# Mutating a nanobody against a transcriptional regulator

Target, a transcriptional regulator (possibly a single domain of it): MAALNAVAKRIHNVSPDPVQLTLDDGSTAVYRMHSTEFFQQEFQAEGERVDEADAEYRLITSEDNESVLIGRSGADEDGWTMVGEVTEAVRDEG

Starting nanobody: EVQLVESGGGVVQPGGSLRLSCVASRIDVKNLVVAWYRQTPGNQRDWLATILNNDKTTYADSVKGRFTVSRDNAKNTVYLQMNSLRPEDTALYYCRDLFNGYWGQGTLVTVSS

Folding the sequences together gives this model.
């Protein structure tokens, strides 16, 4: 049985406390995940960016378990669009 | 209603090639993460390939080197180019939008010996 994705595991372990995520483009922001779940190795989470109103974010593991992908849905948007890959997750210490 | 429609399946000889299409409606494919799967009767769907919005691609070991996924944003379509087809590639092929969970109806590929 393959190990859990390390980034997903950290997000799961920090949540629901704020988590700082770094994306593949180098950008960093703080998120709060109001739900997180593993089903075997498959990770999913939903939450919001603490500095952004009216948008929801969704995290999923890729099918090869190598990446955590992040998508965004704004208040007036129909569906989720990919924002990037999460490369680092750390507890936000304030 | 957002939908994905697969096409391009058919009957081909071993060693042959086919290109499958996955056409999205009501959502821009450029913003999606699309993956291809296949299924044989009595089995779970097997993941084959994924293309991200930045065109990064990943493949299952079973198809690496033979299958190529690509995207044409102007046609709102993701393609699966299948080369060097084998009888074990016979299956119903599906595309899926990973974030939104949309599945197509599938397109049948038969590789006859």
């Amino acid at each position: 049985m393959a190990a859990l994705n390390a980034v997903a595991k950290r997000i799961h372990n920090v949540s629901p406390d704020p988590v700082q995520l770094t994306l593949d483009d180098g950008s960093t922001a703080v998120y709060r995940m109001h739900s997180t779940e593993f089903f075997q190795q498959e990770f999913q989470a939903e939450g919001e960016r603490v500095d952004e109103a009216d948008a929801e974010y969704r995290l999923i593991t890729s099918e090869d378990n190598e990446s955590v992908l992040i998508g965004r849905s704004g208040a007036d948007e129909d569906g989720w669009t990919m924002v990037g890959e999460v490369t680092e997750a750390v507890r936000d210490e304030g | 209603e957002v939908q994905l429609v697969e096409s391009g399946g058919g009957v081909v000889q071993p060693g042959g090639s086919l290109r499958l299409s996955c056409v999205a409606s009501r959502i821009d494919v450029k913003n999606l993460v699309v993956a291809w799967y296949r299924q044989t009767p009595g089995n779970q769907r097997d993941w084959l390939a994924t293309i991200l919005n930045n065109d990064k691609t990943t493949y299952a070991d079973s198809v690496k080197g033979r299958f190529t996924v690509s995207r044409d944003n102007a046609k709102n379509t993701v393609y699966l180019q299948m080369n060097s087809l084998r009888p074990e590639d016979t299956a119903l092929y599906y595309c899926r939008d990973l974030f939104n969970g949309y599945w197509g109806q599938g397109t049948l590929v038969t590789v006859s010996s």

The site is a largely hydrophobic strand surface on the target, including Ile60, Leu69, Ile70 and Met82, with charged Arg58 and Glu85 and loops carrying Glu63, Asp64 and Trp80. All three nanobody CDR loops touch it, as do framework residues Tyr37 and Trp47.

Every structure and binding outcome here comes from computation, not experiment. Each round mutates the parent, the best nanobody so far. Numbering is sequential along each chain and follows no antibody scheme.

## Round 1: leucine in place of Phe99

What follows when this CDR3 ring becomes a smaller aliphatic group?

Result: The mutation is predicted to be helpful, and Leu99 enters the parent. Phenylalanine lies against target Arg58, Ile60, Leu69, Ile70, Gly71, Trp80 and Met82. Leucine retains Ile60, Gly71, Trp80, Met82 and the backbone hydrogen bond to Arg58, so it may fit better despite touching less.

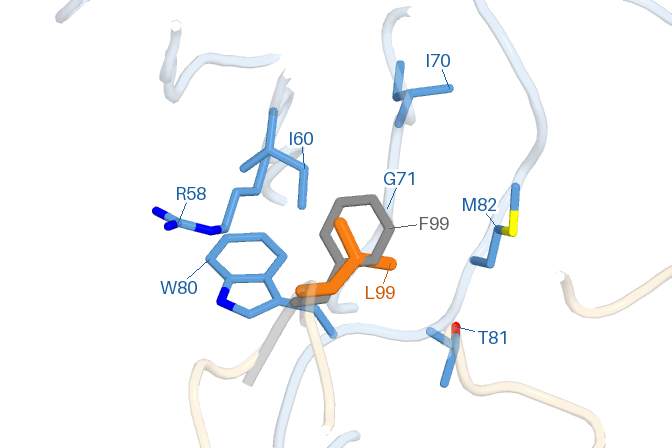
Leucine in place of Phe99 near target Arg58, Ile60 and Met82, with the old side chain gray, the new orange and target residues blue. Each close-up shows one of several predicted models, with close polar atoms joined by dashes; the text follows the consensus of the predictions, so the two can differ.

## Round 2: isoleucine in place of Asn100

How does a hydrophobic side chain fare at the next CDR3 position?

Result: The variant ranks far lower, with no reliable pose. Asn100 rests on target Gly79 and Trp80 and hydrogen-bonds to the Trp80 backbone. Isoleucine's side chain cannot make that bond, a likely cause.

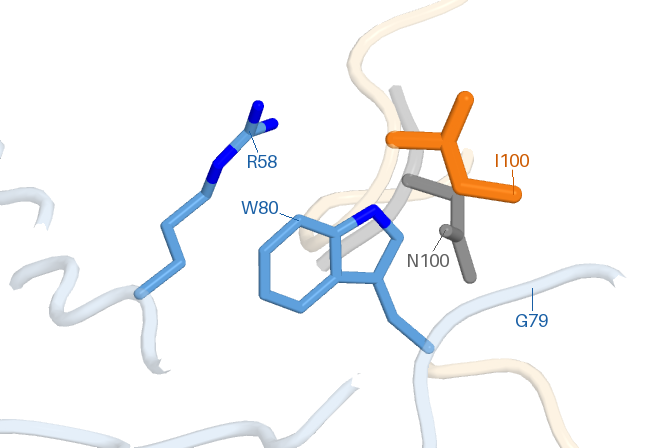
Isoleucine in place of Asn100, beside target Gly79 and Trp80.

## Round 3: isoleucine in place of Asn31 and Val33, phenylalanine in place of Leu98, arginine in place of Leu99

What comes of changing CDR1 and CDR3 together?

Result: Predicted affinity decreases sharply, and the placement becomes uncertain. In the parent, Asn31 touches target Thr81 and pairs backbones with Met82, Val33 meets Leu69 and Met82, and Leu98 grazes Ile60 and Glu63. Arg99 would bring positive charge into a hydrophobic patch beside target Arg58, though no mutation can be singled out.

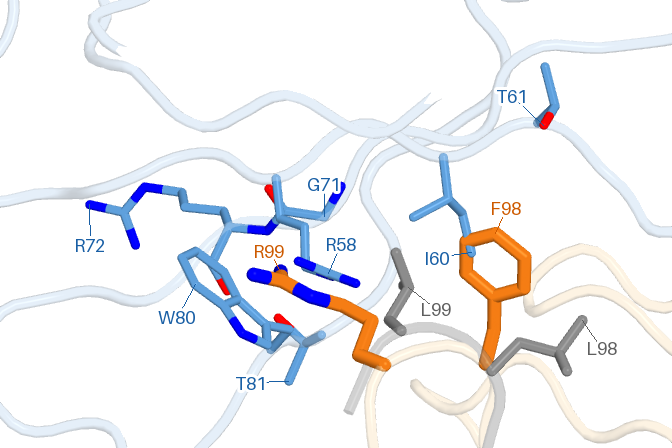
Arg99 and Phe98 laid onto the parent's pose, near target Arg58, Ile60 and Trp80.

## Round 4: valine in place of Leu52

Does shortening this CDR2 side chain matter?

Result: It is predicted to be harmless, but the parent stays. Leucine reaches target Leu69, Met82 and Glu85, and valine only Met82, suggesting that the other contacts are dispensable.

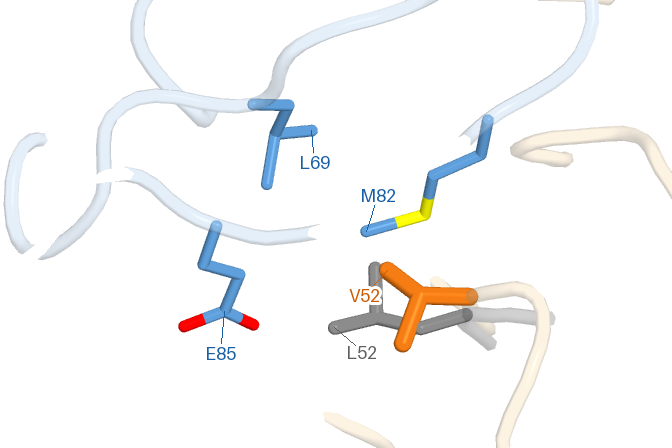
Valine in place of Leu52, with target Leu69, Met82 and Glu85.

## Round 5: isoleucine in place of Val34

What does an extra carbon do here in CDR1?

Result: The predicted effect is negligible, and Val34 remains. Neither side chain consistently touches the target.

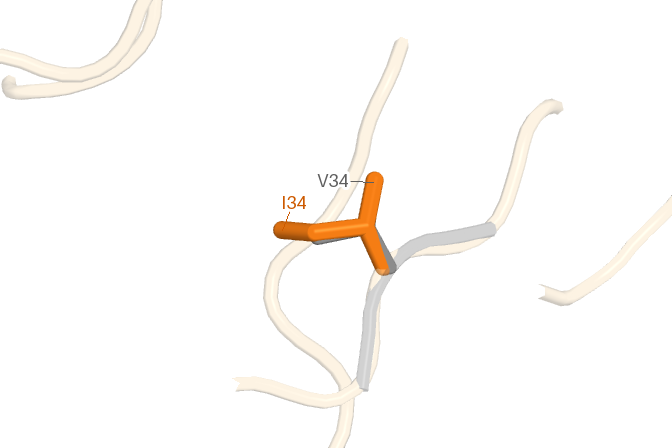
Isoleucine in place of Val34, with no target residue close enough to draw.

## Round 6: serine in place of Leu99

How does a small polar residue do in CDR3?

Result: The predicted effect is strongly negative, and no dependable pose emerges. Serine probably leaves unfilled the space that leucine occupies among target Ile60, Gly71, Trp80 and Met82.

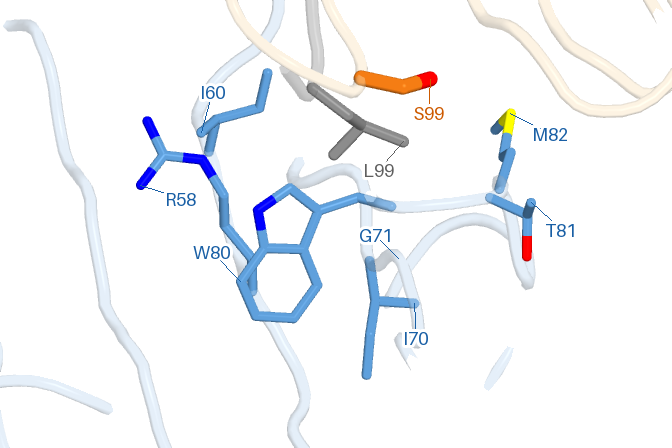
Serine in place of Leu99, laid onto the parent's pose near target Ile60, Trp80 and Met82.

## Round 7: alanine in place of Val33

What happens when this CDR1 side chain shrinks to a methyl group?

Result: Predicted affinity increases, and Ala33 is carried forward. Valine presses on target Leu69 and Met82, which alanine only brushes. Meanwhile the nanobody's Leu99 gains contact with target Ile70, so removing bulk may let CDR3 settle more closely.

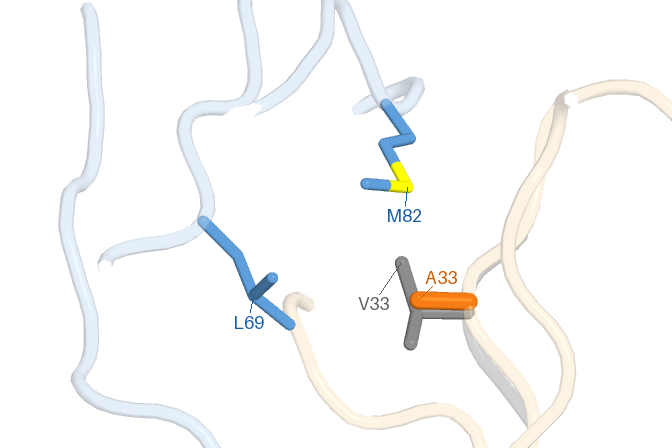
Alanine in place of Val33, facing target Leu69 and Met82.

## Round 8: arginine in place of Lys56

Does the choice of positive residue in CDR2 matter?

Result: The variant ranks about level, so Lys56 stays. Either side chain forms a salt bridge with target Glu85.

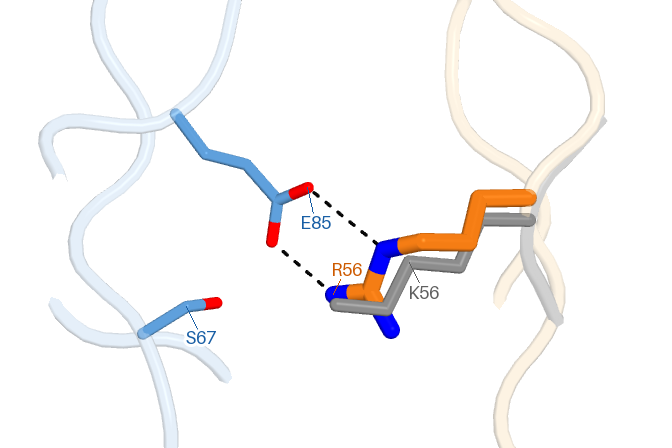
Arginine in place of Lys56, near target Ser67 and Glu85.

## Round 9: phenylalanine in place of Leu32, methionine in place of Asn53, arginine in place of Lys56, tryptophan in place of Asn100

What do larger side chains across the three loops do?

Result: The set is predicted to be very harmful, leaving no trustworthy pose. Leu32 only skims target Trp80 and Met82, but Asn53 and Asn100 hydrogen-bond to the backbones of Met82 and Trp80, respectively. Losing those amides or adding bulk could be responsible; Arg56 alone is neutral.

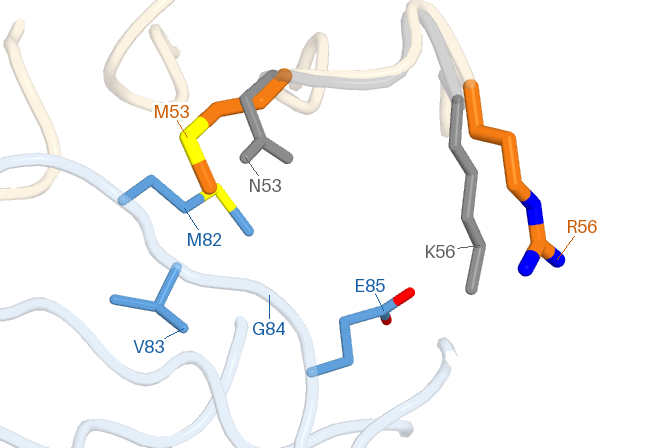
Met53 and Arg56 laid onto the parent's pose, beside target Met82, Val83 and Glu85.

## Round 10: phenylalanine in place of Leu52, leucine in place of Thr58, methionine in place of Leu98, glycine in place of Leu99

How does the nanobody respond to this reworking of CDR2 and CDR3?

Result: It ranks much lower and adopts a different pose. Phe52 leaves target Leu69, Met82 and Glu85 for Pro18 and Arg32. Positions 58 and 98, previously at the interface's fringe, now touch target Val50, and the Gly99 backbone bonds to Glu48. Losing the Leu99 side chain plausibly releases the original site, but that change is not isolated.

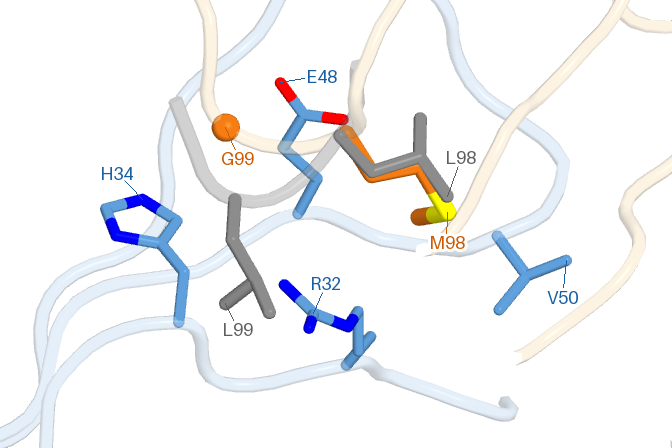
Gly99 and Met98 near target Arg32, Glu48 and Val50, with the old binder laid onto the new pose.

## Round 11: methionine in place of Leu52

What about a longer, flexible side chain in CDR2?

Result: Predicted affinity decreases, so Leu52 stays. Methionine keeps target Leu69 and Met82 but loses Glu85, which the nanobody's Lys56 now lies against. Valine loses Glu85 without penalty, so the contacts do not explain the drop.

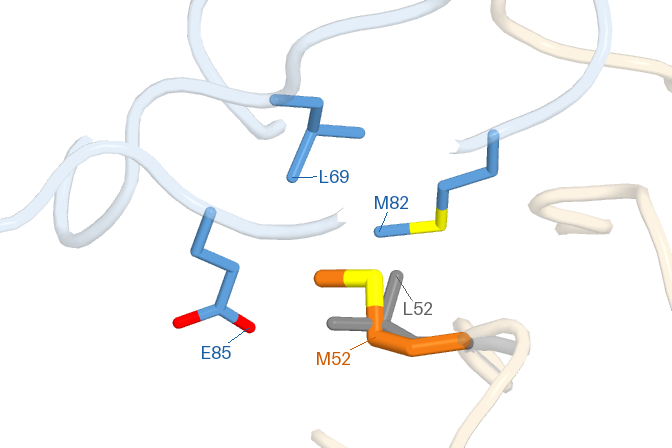
Methionine in place of Leu52, with target Leu69, Met82 and Glu85.

## Round 12: methionine in place of Ala33, valine in place of Asn53, glutamate in place of Leu99, methionine in place of Asn100

What follows from altering these contacts in all three loops?

Result: The predicted effect is heavily negative, and the pose is unresolved. Met33 adds bulk near target Leu69 and Met82, Glu99 puts charge in the hydrophobic patch, and both backbone-binding asparagines disappear. Any of these could contribute.

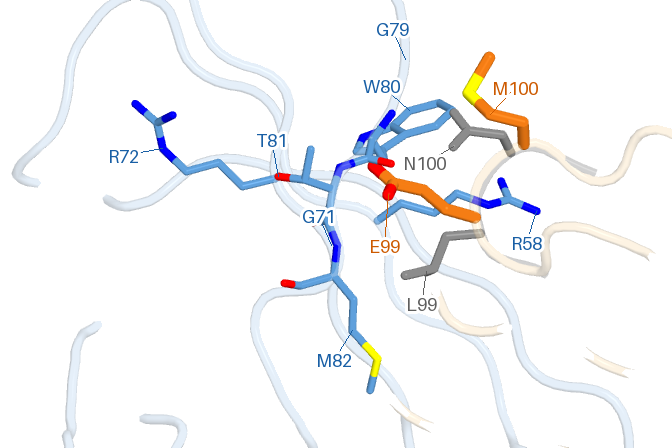
Glu99 and Met100 laid onto the parent's pose, near target Arg58, Trp80 and Met82.

## Round 13: valine in place of Leu52

How does this CDR2 mutation fare now that Ala33 is present?

Result: The ranking again hardly moves, and the parent stands. Valine gives up target Leu69 and Glu85 while holding Met82.

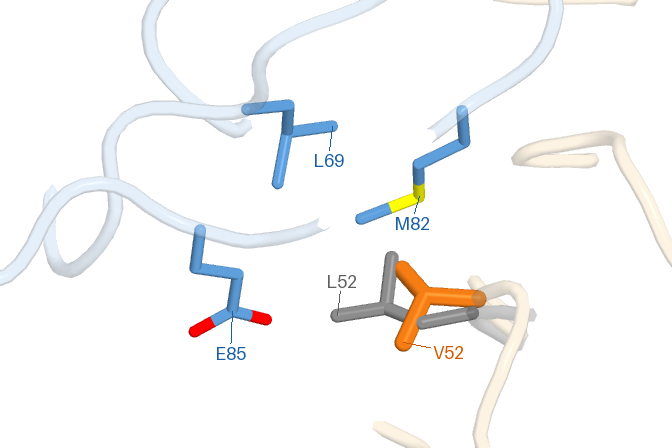
Valine in place of Leu52, beside target Leu69, Met82 and Glu85.

## Round 14: isoleucine in place of Asn53

What happens when this CDR2 amide becomes a hydrocarbon?

Result: The mutation is predicted to be harmless, though it is not adopted. Isoleucine loses the hydrogen bond to the target's Met82 backbone but touches both Met82 and Val83. The added packing may compensate.

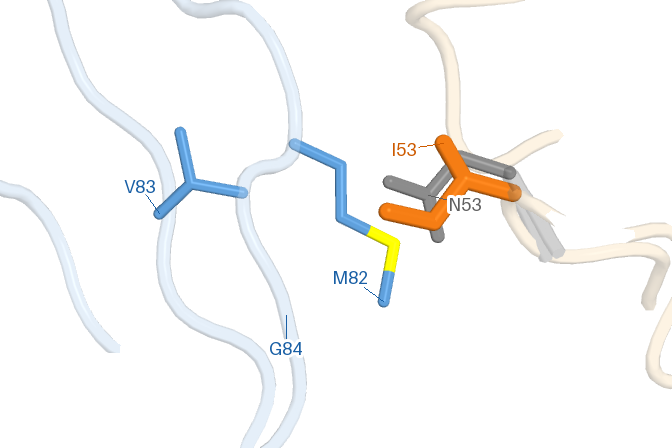
Isoleucine in place of Asn53, near target Met82, Val83 and Gly84.

## Round 15: valine in place of Leu52, serine in place of Asn54, glycine in place of Asp55, arginine in place of Lys56

What is the combined effect of these CDR2 mutations?

Result: The variant ranks higher and becomes the parent. Val52 keeps target Met82, and Arg56 keeps the Glu85 salt bridge. Ser54 grazes target Asp24, as asparagine does, and also Glu85; position 55 has no lasting contact before or after. Val52 and Arg56 are each neutral alone, so the gain may come from positions 54 and 55 or from the combination. Glycine could ease the turn, and removing aspartate could lessen repulsion from the acidic target.

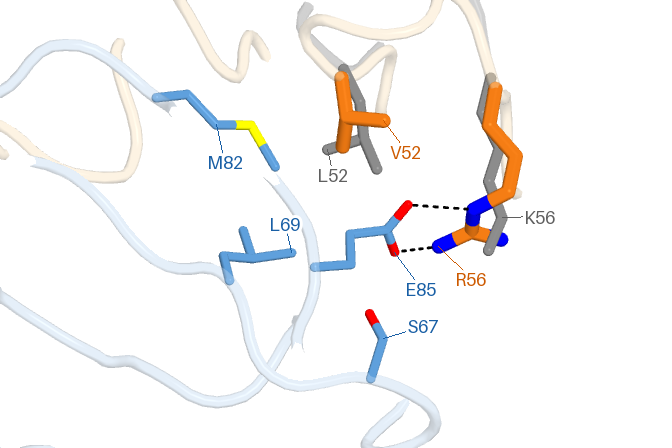
Val52 and Arg56, with target Leu69, Met82 and Glu85.

## Round 16: tyrosine in place of Leu99

How does a ring bearing a hydroxyl fare in CDR3?

Result: Predicted affinity decreases steeply, and Leu99 stays. Tyrosine loses target Met82 but adds Leu69, Trp80 and hydrogen bonding to the backbone of Arg58, Leu69, Ile70 and Gly71. The nanobody's Asn53 also gains a bond to the Val83 backbone. These contacts do not explain the loss, though burying a large, polar-tipped ring may be costly.

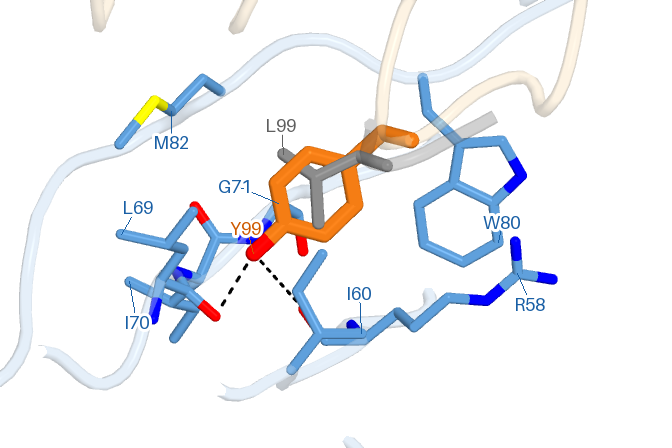
Tyrosine in place of Leu99, among target Arg58, Leu69, Ile70 and Gly71.

## Round 17: isoleucine in place of Leu32

Does moving the branch point of this CDR1 side chain matter?

Result: Predicted affinity is essentially unchanged, and Leu32 remains. Both isomers only lightly touch target Trp80 and Met82.

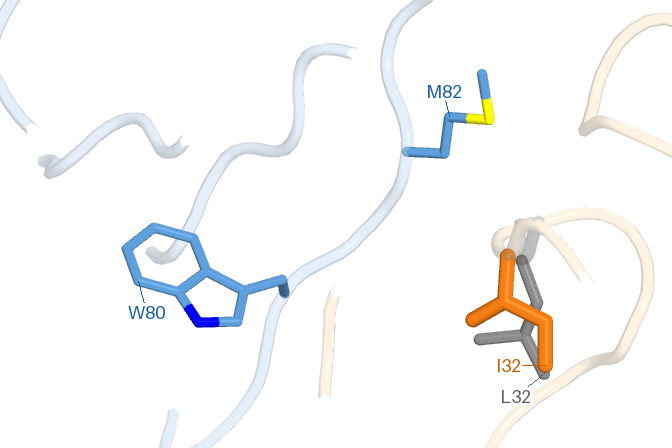
Isoleucine in place of Leu32, near target Trp80 and Met82.

## What this target wants

The best design comes from round 15 and carries Ala33, Val52, Ser54, Gly55, Arg56 and Leu99. It ranks far higher than the start, with a confidently predicted interface.

Final nanobody: EVQLVESGGGVVQPGGSLRLSCVASRIDVKNLAVAWYRQTPGNQRDWLATIVNSGRTTYADSVKGRFTVSRDNAKNTVYLQMNSLRPEDTALYYCRDLLNGYWGQGTLVTVSS

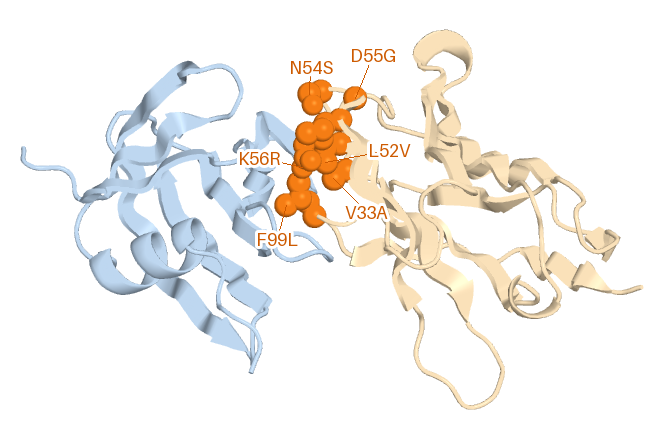
The final complex, with the target pale blue, the binder pale orange and side chains that differ from the start as orange spheres.

The predictions favor a medium-sized nonpolar side chain at nanobody position 99, against target Ile60, Ile70, Gly71 and Met82, with a backbone bond to Arg58. Leucine beats phenylalanine, while serine and tyrosine do far worse. They also favor asparagine at 100, bonded to the target's Trp80 backbone, and a small residue at 33.

Around target Met82, position 52 accepts leucine or valine, and 53 asparagine or isoleucine. Lysine or arginine at 56 pairs with target Glu85, while Ser54 and Gly55 are supported only as part of their group. The nanobody's Asn31 pairs backbones with target Met82, Tyr37 bonds to Glu63, and Trp47 covers Glu63 and Asp64, although none is tested alone.

The predictions argue against tiny or polar residues at 99, isoleucine at 100 and methionine at 52, and against assuming that more contacts make a better design.